User: The target is putative VP5 from Microviridae, possibly one domain of it: MRLEKEMVPLRLYSIYDSKAEQFSPPQVYHNDMLALRAFEGIVNDDKMLIKKYPEDFTLYYVGNLGDSDGRYYVENCDESRIPVMVGRAIEYVQTVDNDSTK

The starting nanobody, numbered sequentially, is: QWQLVESGGGLVQAGGSLRLSCTASGRTLSDYFIGWYRQTAGNEREWVAYIFRSGRAFYADSVKGRFTISRDNAKNTVYLQMNSLKPEDTAVYYCAADDAKSGPSYTEIDYLSWGQGTPVTVSS

All structures and outcomes here are computed predictions, not measurements.

The first round is F52→R, in the binder's CDR2. How does it fare?

Model: F52 lies against the target's helical residues L36, R37, E40 and Y92. The variant ranks far lower than the starting design, which remains the template, and has no reliable pose. Arginine probably brings unwelcome positive charge next to the target's R37.

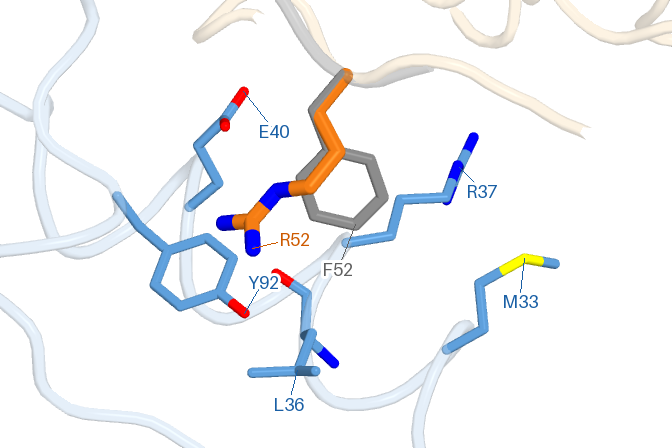
F52→R laid onto the earlier pose, with the old side chain gray, the new one orange and target residues M33, L36, R37, E40 and Y92 blue. Here and below, any dashes link polar atoms that lie close in one sampled model; only those that persist from model to model count as bonds in the text.

User: What about F52→V, facing the same residues?

Model: It also ranks far lower, with no convincing placement. Valine is nonpolar, but may be too short to reach the surface phenylalanine covers.

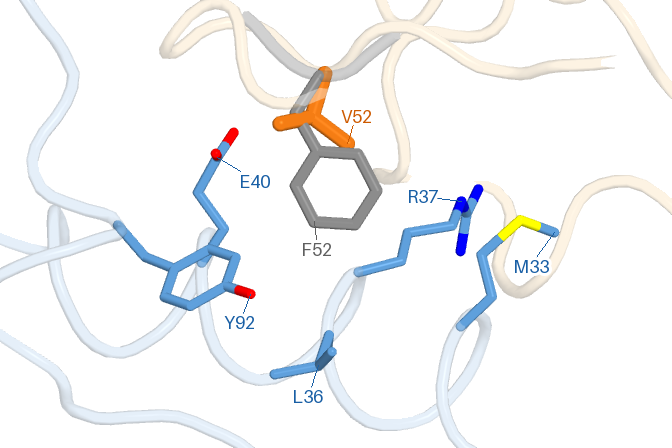
F52→V on the earlier pose, near target L36, R37 and Y92.

User: And F52→D?

Model: Far lower again, and its contacts cannot be read. Aspartate could in principle pair with the target's R37, but would likely be partly buried near the like-charged E40.

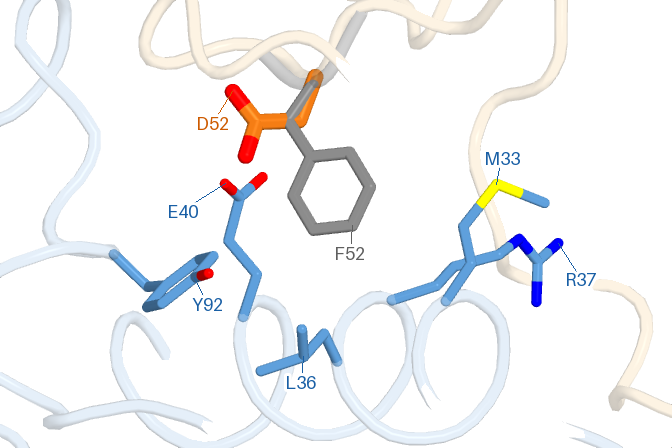
F52→D on the earlier pose, near target R37 and E40.

User: How does its neutral counterpart, F52→N, do?

Model: This ranks far lower too, without a settled pose. Charge alone therefore seems not to be the trouble: a short polar group is probably a poor match for the target's L36 and Y92.

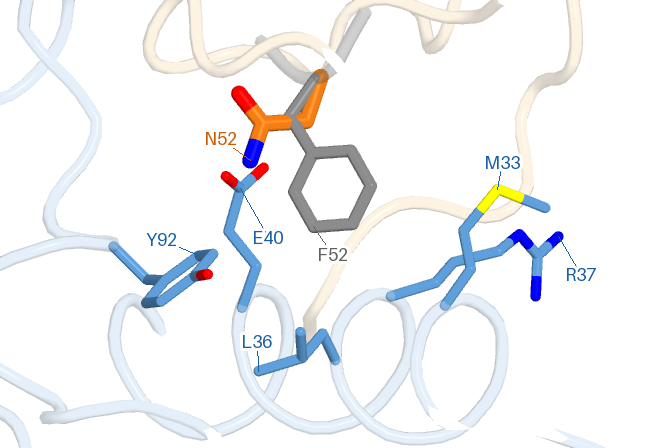
F52→N on the earlier pose, beside target L36, E40 and Y92.

User: Next is F33→W/R53→Y/Y106→I/T107→D. What do those positions touch?

Model: Binder F33 rests on target R37 and E40, and binder R53 forms a salt bridge with E40 and leans on Q94. In CDR3, Y106 meets target Y29 and shares a backbone hydrogen bond with H30, while T107 grazes target V8, H30 and L34. The combination ranks far lower and cannot be placed reliably. No single substitution can be blamed.

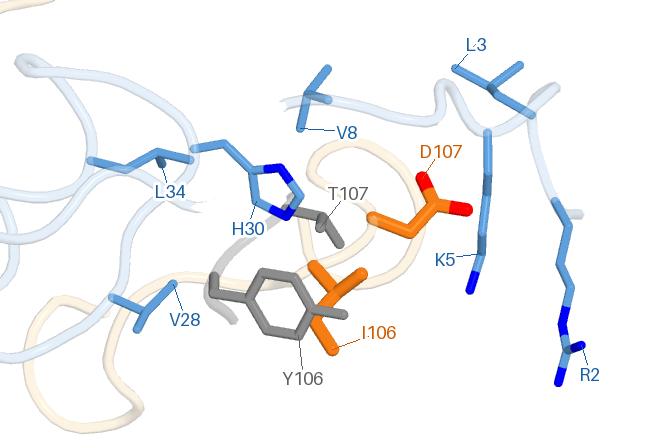
Y106→I/T107→D, with target residues including V8, V28, H30 and L34.

User: What happens with F52→Y?

Model: The template still has F52 against target L36, R37, E40 and Y92. Tyrosine ranks far lower, leaving the pose uncertain. It adds only a hydroxyl, which suggests this site tolerates little polarity or extra length.

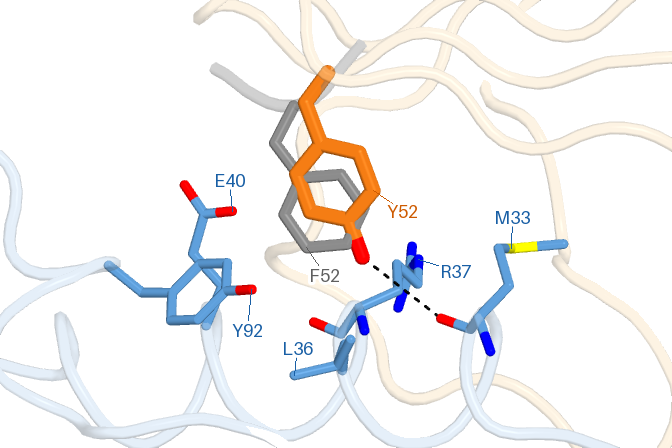
F52→Y among target M33, L36, R37, E40 and Y92.

User: And D98→E, in CDR3?

Model: D98 forms a salt bridge with the target's R37. The variant ranks far lower, and no dependable complex emerges. Since glutamate keeps the charge, its extra methylene may spoil the geometry of the pair or of the loop.

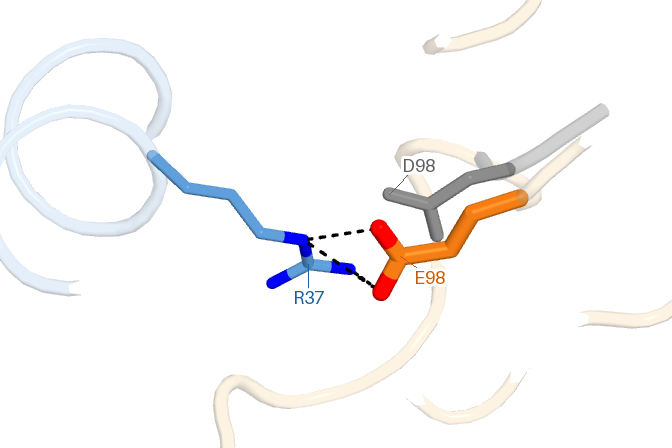
D98→E beside target R37.

User: What does R53→F do?

Model: R53 pairs with target E40 and touches Q94. With phenylalanine the design ranks far lower and has no clear pose. Losing the positive partner for E40 is the likely cost.

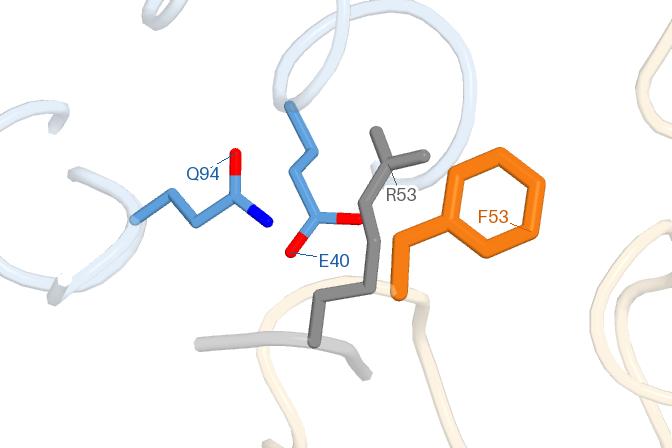
R53→F with target E40 and Q94.

User: How about A100→G, in CDR3?

Model: A100 sits against the target's R37. Glycine ranks higher, and this design becomes the template. G100 itself only brushes R37, but the binder gains contacts elsewhere: S102 makes a backbone hydrogen bond to R37, S105 meets target Y29, and F52 reaches target M33. Removing the methyl may let the loop settle differently against the target.

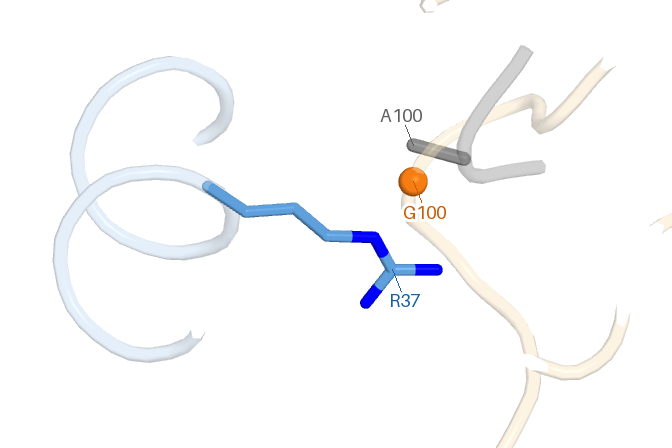
A100→G next to target R37.

User: On that template, what comes of T28→S/S102→F/Y106→F/E108→P?

Model: Binder T28 has no lasting contact, and S102 has its bond to target R37. Y106 now lies on target L10, V28 and Y29, and E108 skims target L34. The set ranks far lower, with no trustworthy pose, and is dropped. Proline or the added bulk at 102 could distort CDR3, but the effects cannot be separated.

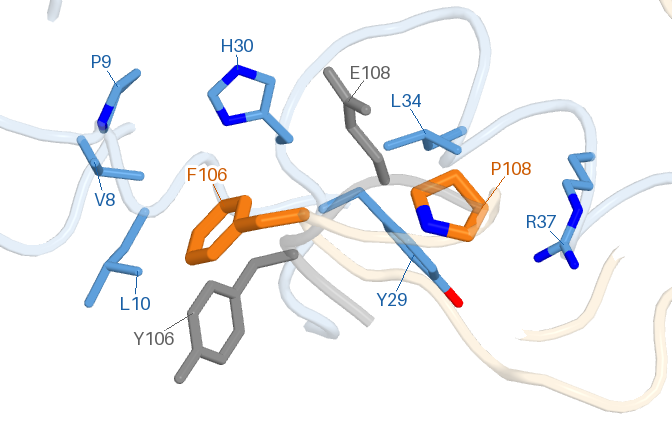
Y106→F/E108→P on the earlier pose, with target residues including L10, Y29, H30 and L34.

User: And F52→L?

Model: F52 currently touches target M33, L36, R37, E40 and Y92. Leucine ranks higher and joins G100 in the template. It keeps all those neighbours except M33, so an aromatic ring appears unnecessary. What seems to count is a wholly nonpolar side chain with more reach than valine. The binder also loses the S102 bond to R37 and the S105 contact with Y29, so the contacts do not explain the gain.

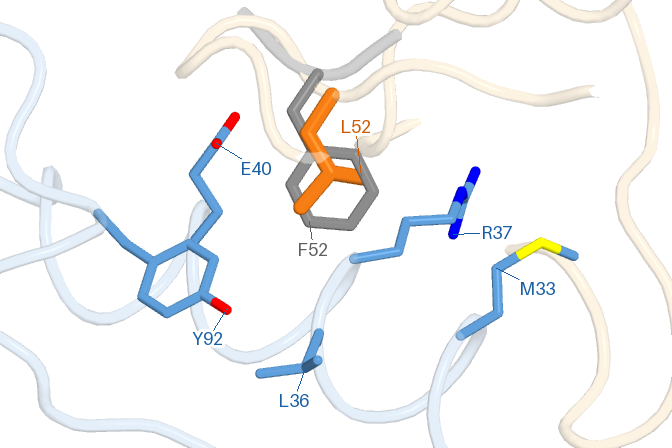
F52→L among target M33, L36, R37, E40 and Y92.

User: What about F33→N, in CDR1?

Model: F33 covers target R37 and E40. The ranking is about level, and the template stays. Asparagine makes only glancing contact with either, suggesting that the ring's packing there is dispensable.

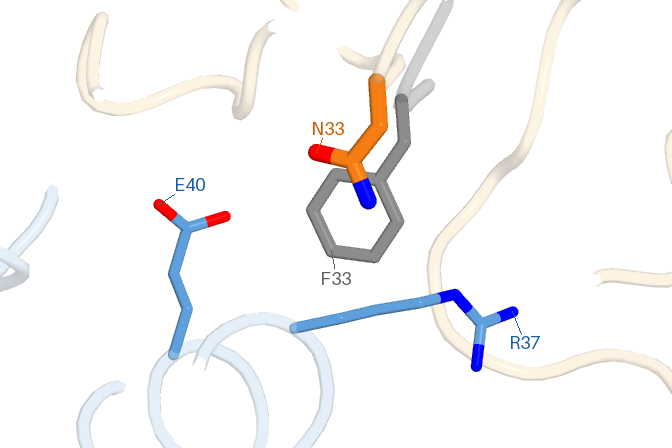
F33→N near target R37 and E40.

User: How does S102→Y fare?

Model: In this template S102 has no consistent contact with the target. Tyrosine ranks lower and is not kept. It just grazes target R37, so the large ring may burden the loop while adding little packing.

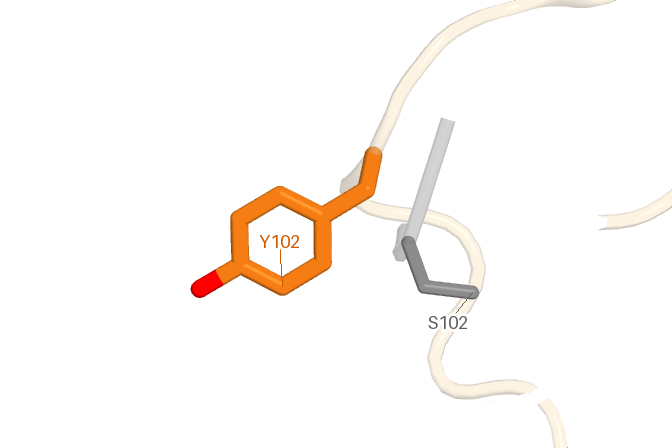
S102→Y, with no target residue close enough to be drawn.

User: And Y106→R?

Model: Y106 lies along target L10, V28 and Y29, and its backbone bonds to that of H30. The variant ranks about the same, leaving the template as it is. Of those contacts arginine retains only L10, while binder T107 picks up target V8. The tyrosine ring seems not to be essential.

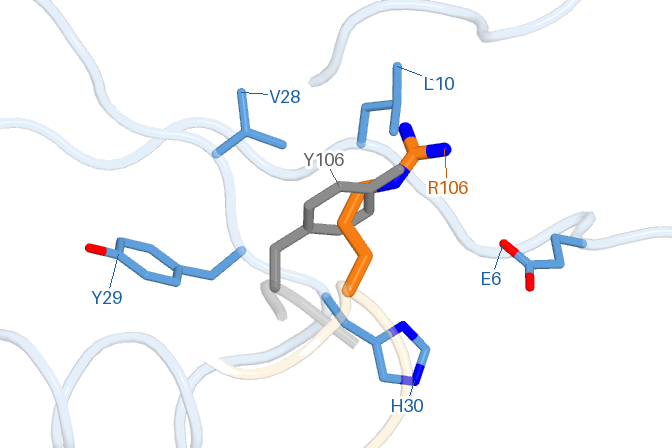
Y106→R with target E6, L10, V28, Y29 and H30.

User: The next round combines D31→N/F33→L/S54→A/Y106→R. What happens?

Model: Binder D31 has no stable contact, F33 rests on target R37 and E40, and Y106 sits as just described. S54 hydrogen-bonds to target E40 through both backbone and side chain, and touches Y92. This design ranks higher, and all its substitutions pass into the template.

N31 brushes target D97, L33 lies on R37, and R106 holds the backbone bond to H30. A54 gives up the hydroxyl's bond but keeps the backbone one and the Y92 contact. Nearby, binder R53 now also presses against E40, and binder R56 meets target L36 and hydrogen-bonds to the backbone of V86. CDR2 may be seated more snugly, though no single substitution can take the credit, and Y106→R alone makes little difference.

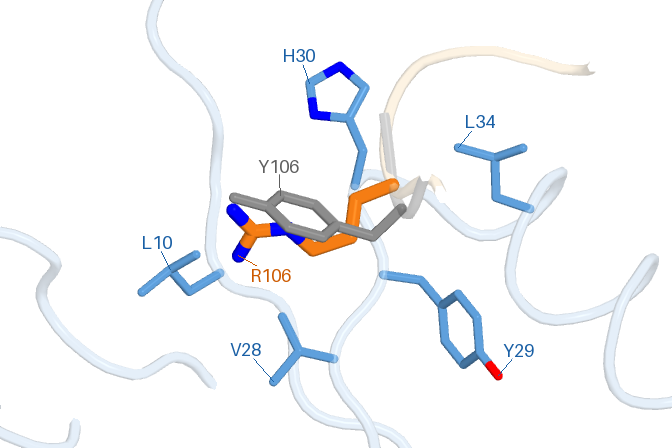
Y106→R with target L10, V28, Y29, H30 and L34.

User: What does D98→W do from there?

Model: D98 still pairs with the target's R37. Tryptophan ranks far lower, with no credible placement. It removes the charge and adds bulk. Taken with the glutamate result, this suggests that the position needs a short acidic side chain.

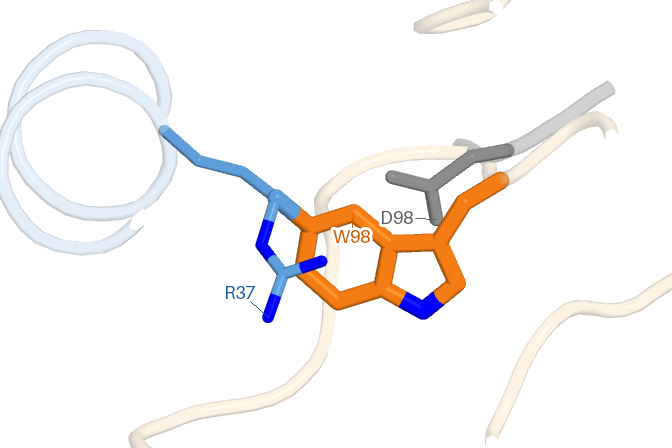
D98→W beside target R37.

User: And F58→L, in CDR2?

Model: F58 lies over target M33 and L36. The design ranks far lower and its pose is unresolved. Leucine is hydrophobic too, but this patch may need the broad, flat face of a ring. A swap that suits position 52 need not suit another site.

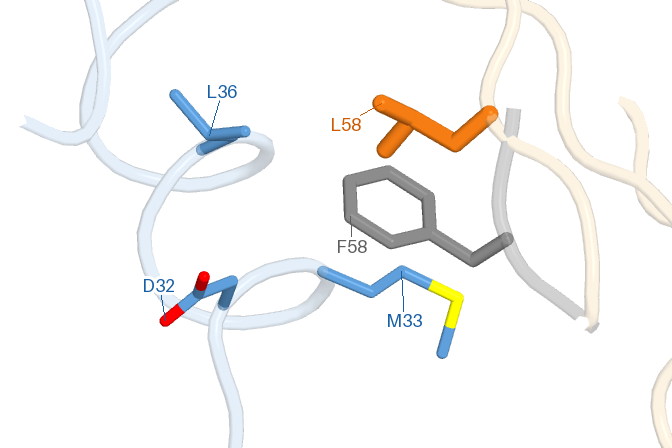
F58→L near target D32, M33 and L36.

User: How about N31→D/R53→Y/F58→L/R106→S?

Model: Binder N31 skims target D97, while R53 holds target E40 by a salt bridge and a backbone bond and touches Q94. F58 covers target M33 and L36, and R106 bonds to the backbone of target H30. The result ranks far lower, with no reliable pose. That fits the separate losses from F58→L and from an aromatic residue at 53, although this round isolates neither.

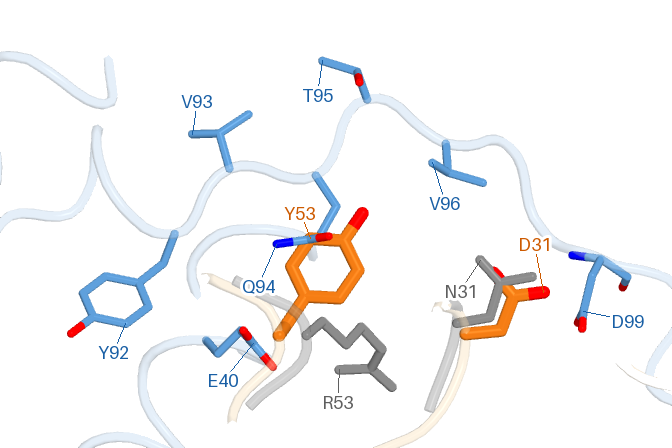
R53→Y/N31→D on the earlier pose, with target residues including E40, Y92, Q94 and D99.

User: What about Y32→F, in CDR1?

Model: Y32 makes no persistent contact with the target. The ranking hardly moves, and the template is unchanged. Phenylalanine makes none either, so the hydroxyl probably matters little.

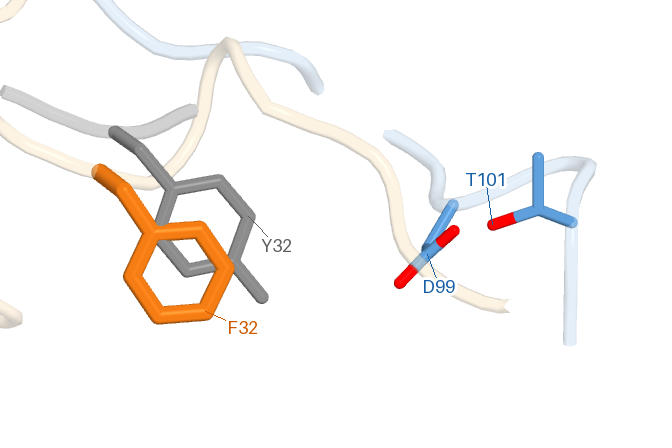
Y32→F with target D99 and T101.

User: Which design is best overall, and what does this target want from a binder?

Model: The best carries D31→N/F33→L/F52→L/S54→A/A100→G/Y106→R and ranks far higher than the start, with moderate confidence in its predicted interface. Its sequence is: QWQLVESGGGLVQAGGSLRLSCTASGRTLSNYLIGWYRQTAGNEREWVAYILRAGRAFYADSVKGRFTISRDNAKNTVYLQMNSLKPEDTAVYYCAADDGKSGPSRTEIDYLSWGQGTPVTVSS

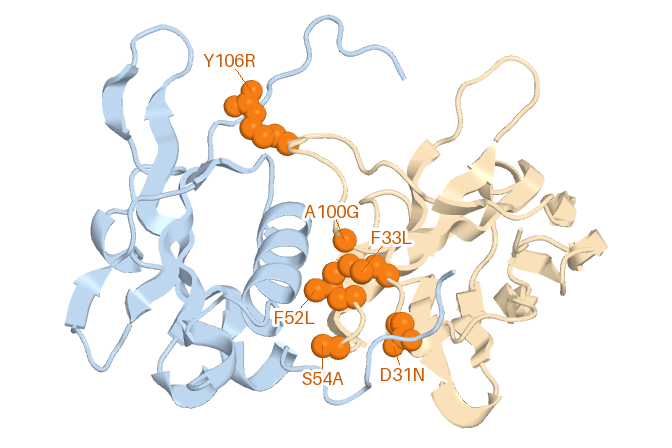
The whole final complex, with the target pale blue, the binder pale orange and side chains that differ from the start as orange spheres.

The predictions favor a binder that covers the nonpolar parts of the target helix bearing M33, L36, R37 and E40 and matches its charges. On the binder, that means a short acid, D98, for target R37, and a positive R53 for target E40. Position 52 does best with leucine, ahead of phenylalanine, against target L36, R37 and Y92. Position 58 prefers phenylalanine over target M33 and L36. Binder W47 and Y50 also cover M33, and I109 meets target L34 and R37, though no round tests them.

Glycine is favored over alanine at binder position 100. Positions 54 and 106 hydrogen-bond through their backbones in the best design and, like 31, 32 and 33, accept some change of side chain. The predictions argue against charged, polar or short residues at 52, tyrosine included, and against glutamate or tryptophan at 98, an aromatic ring at 53, leucine at 58 and a bulky ring at 102.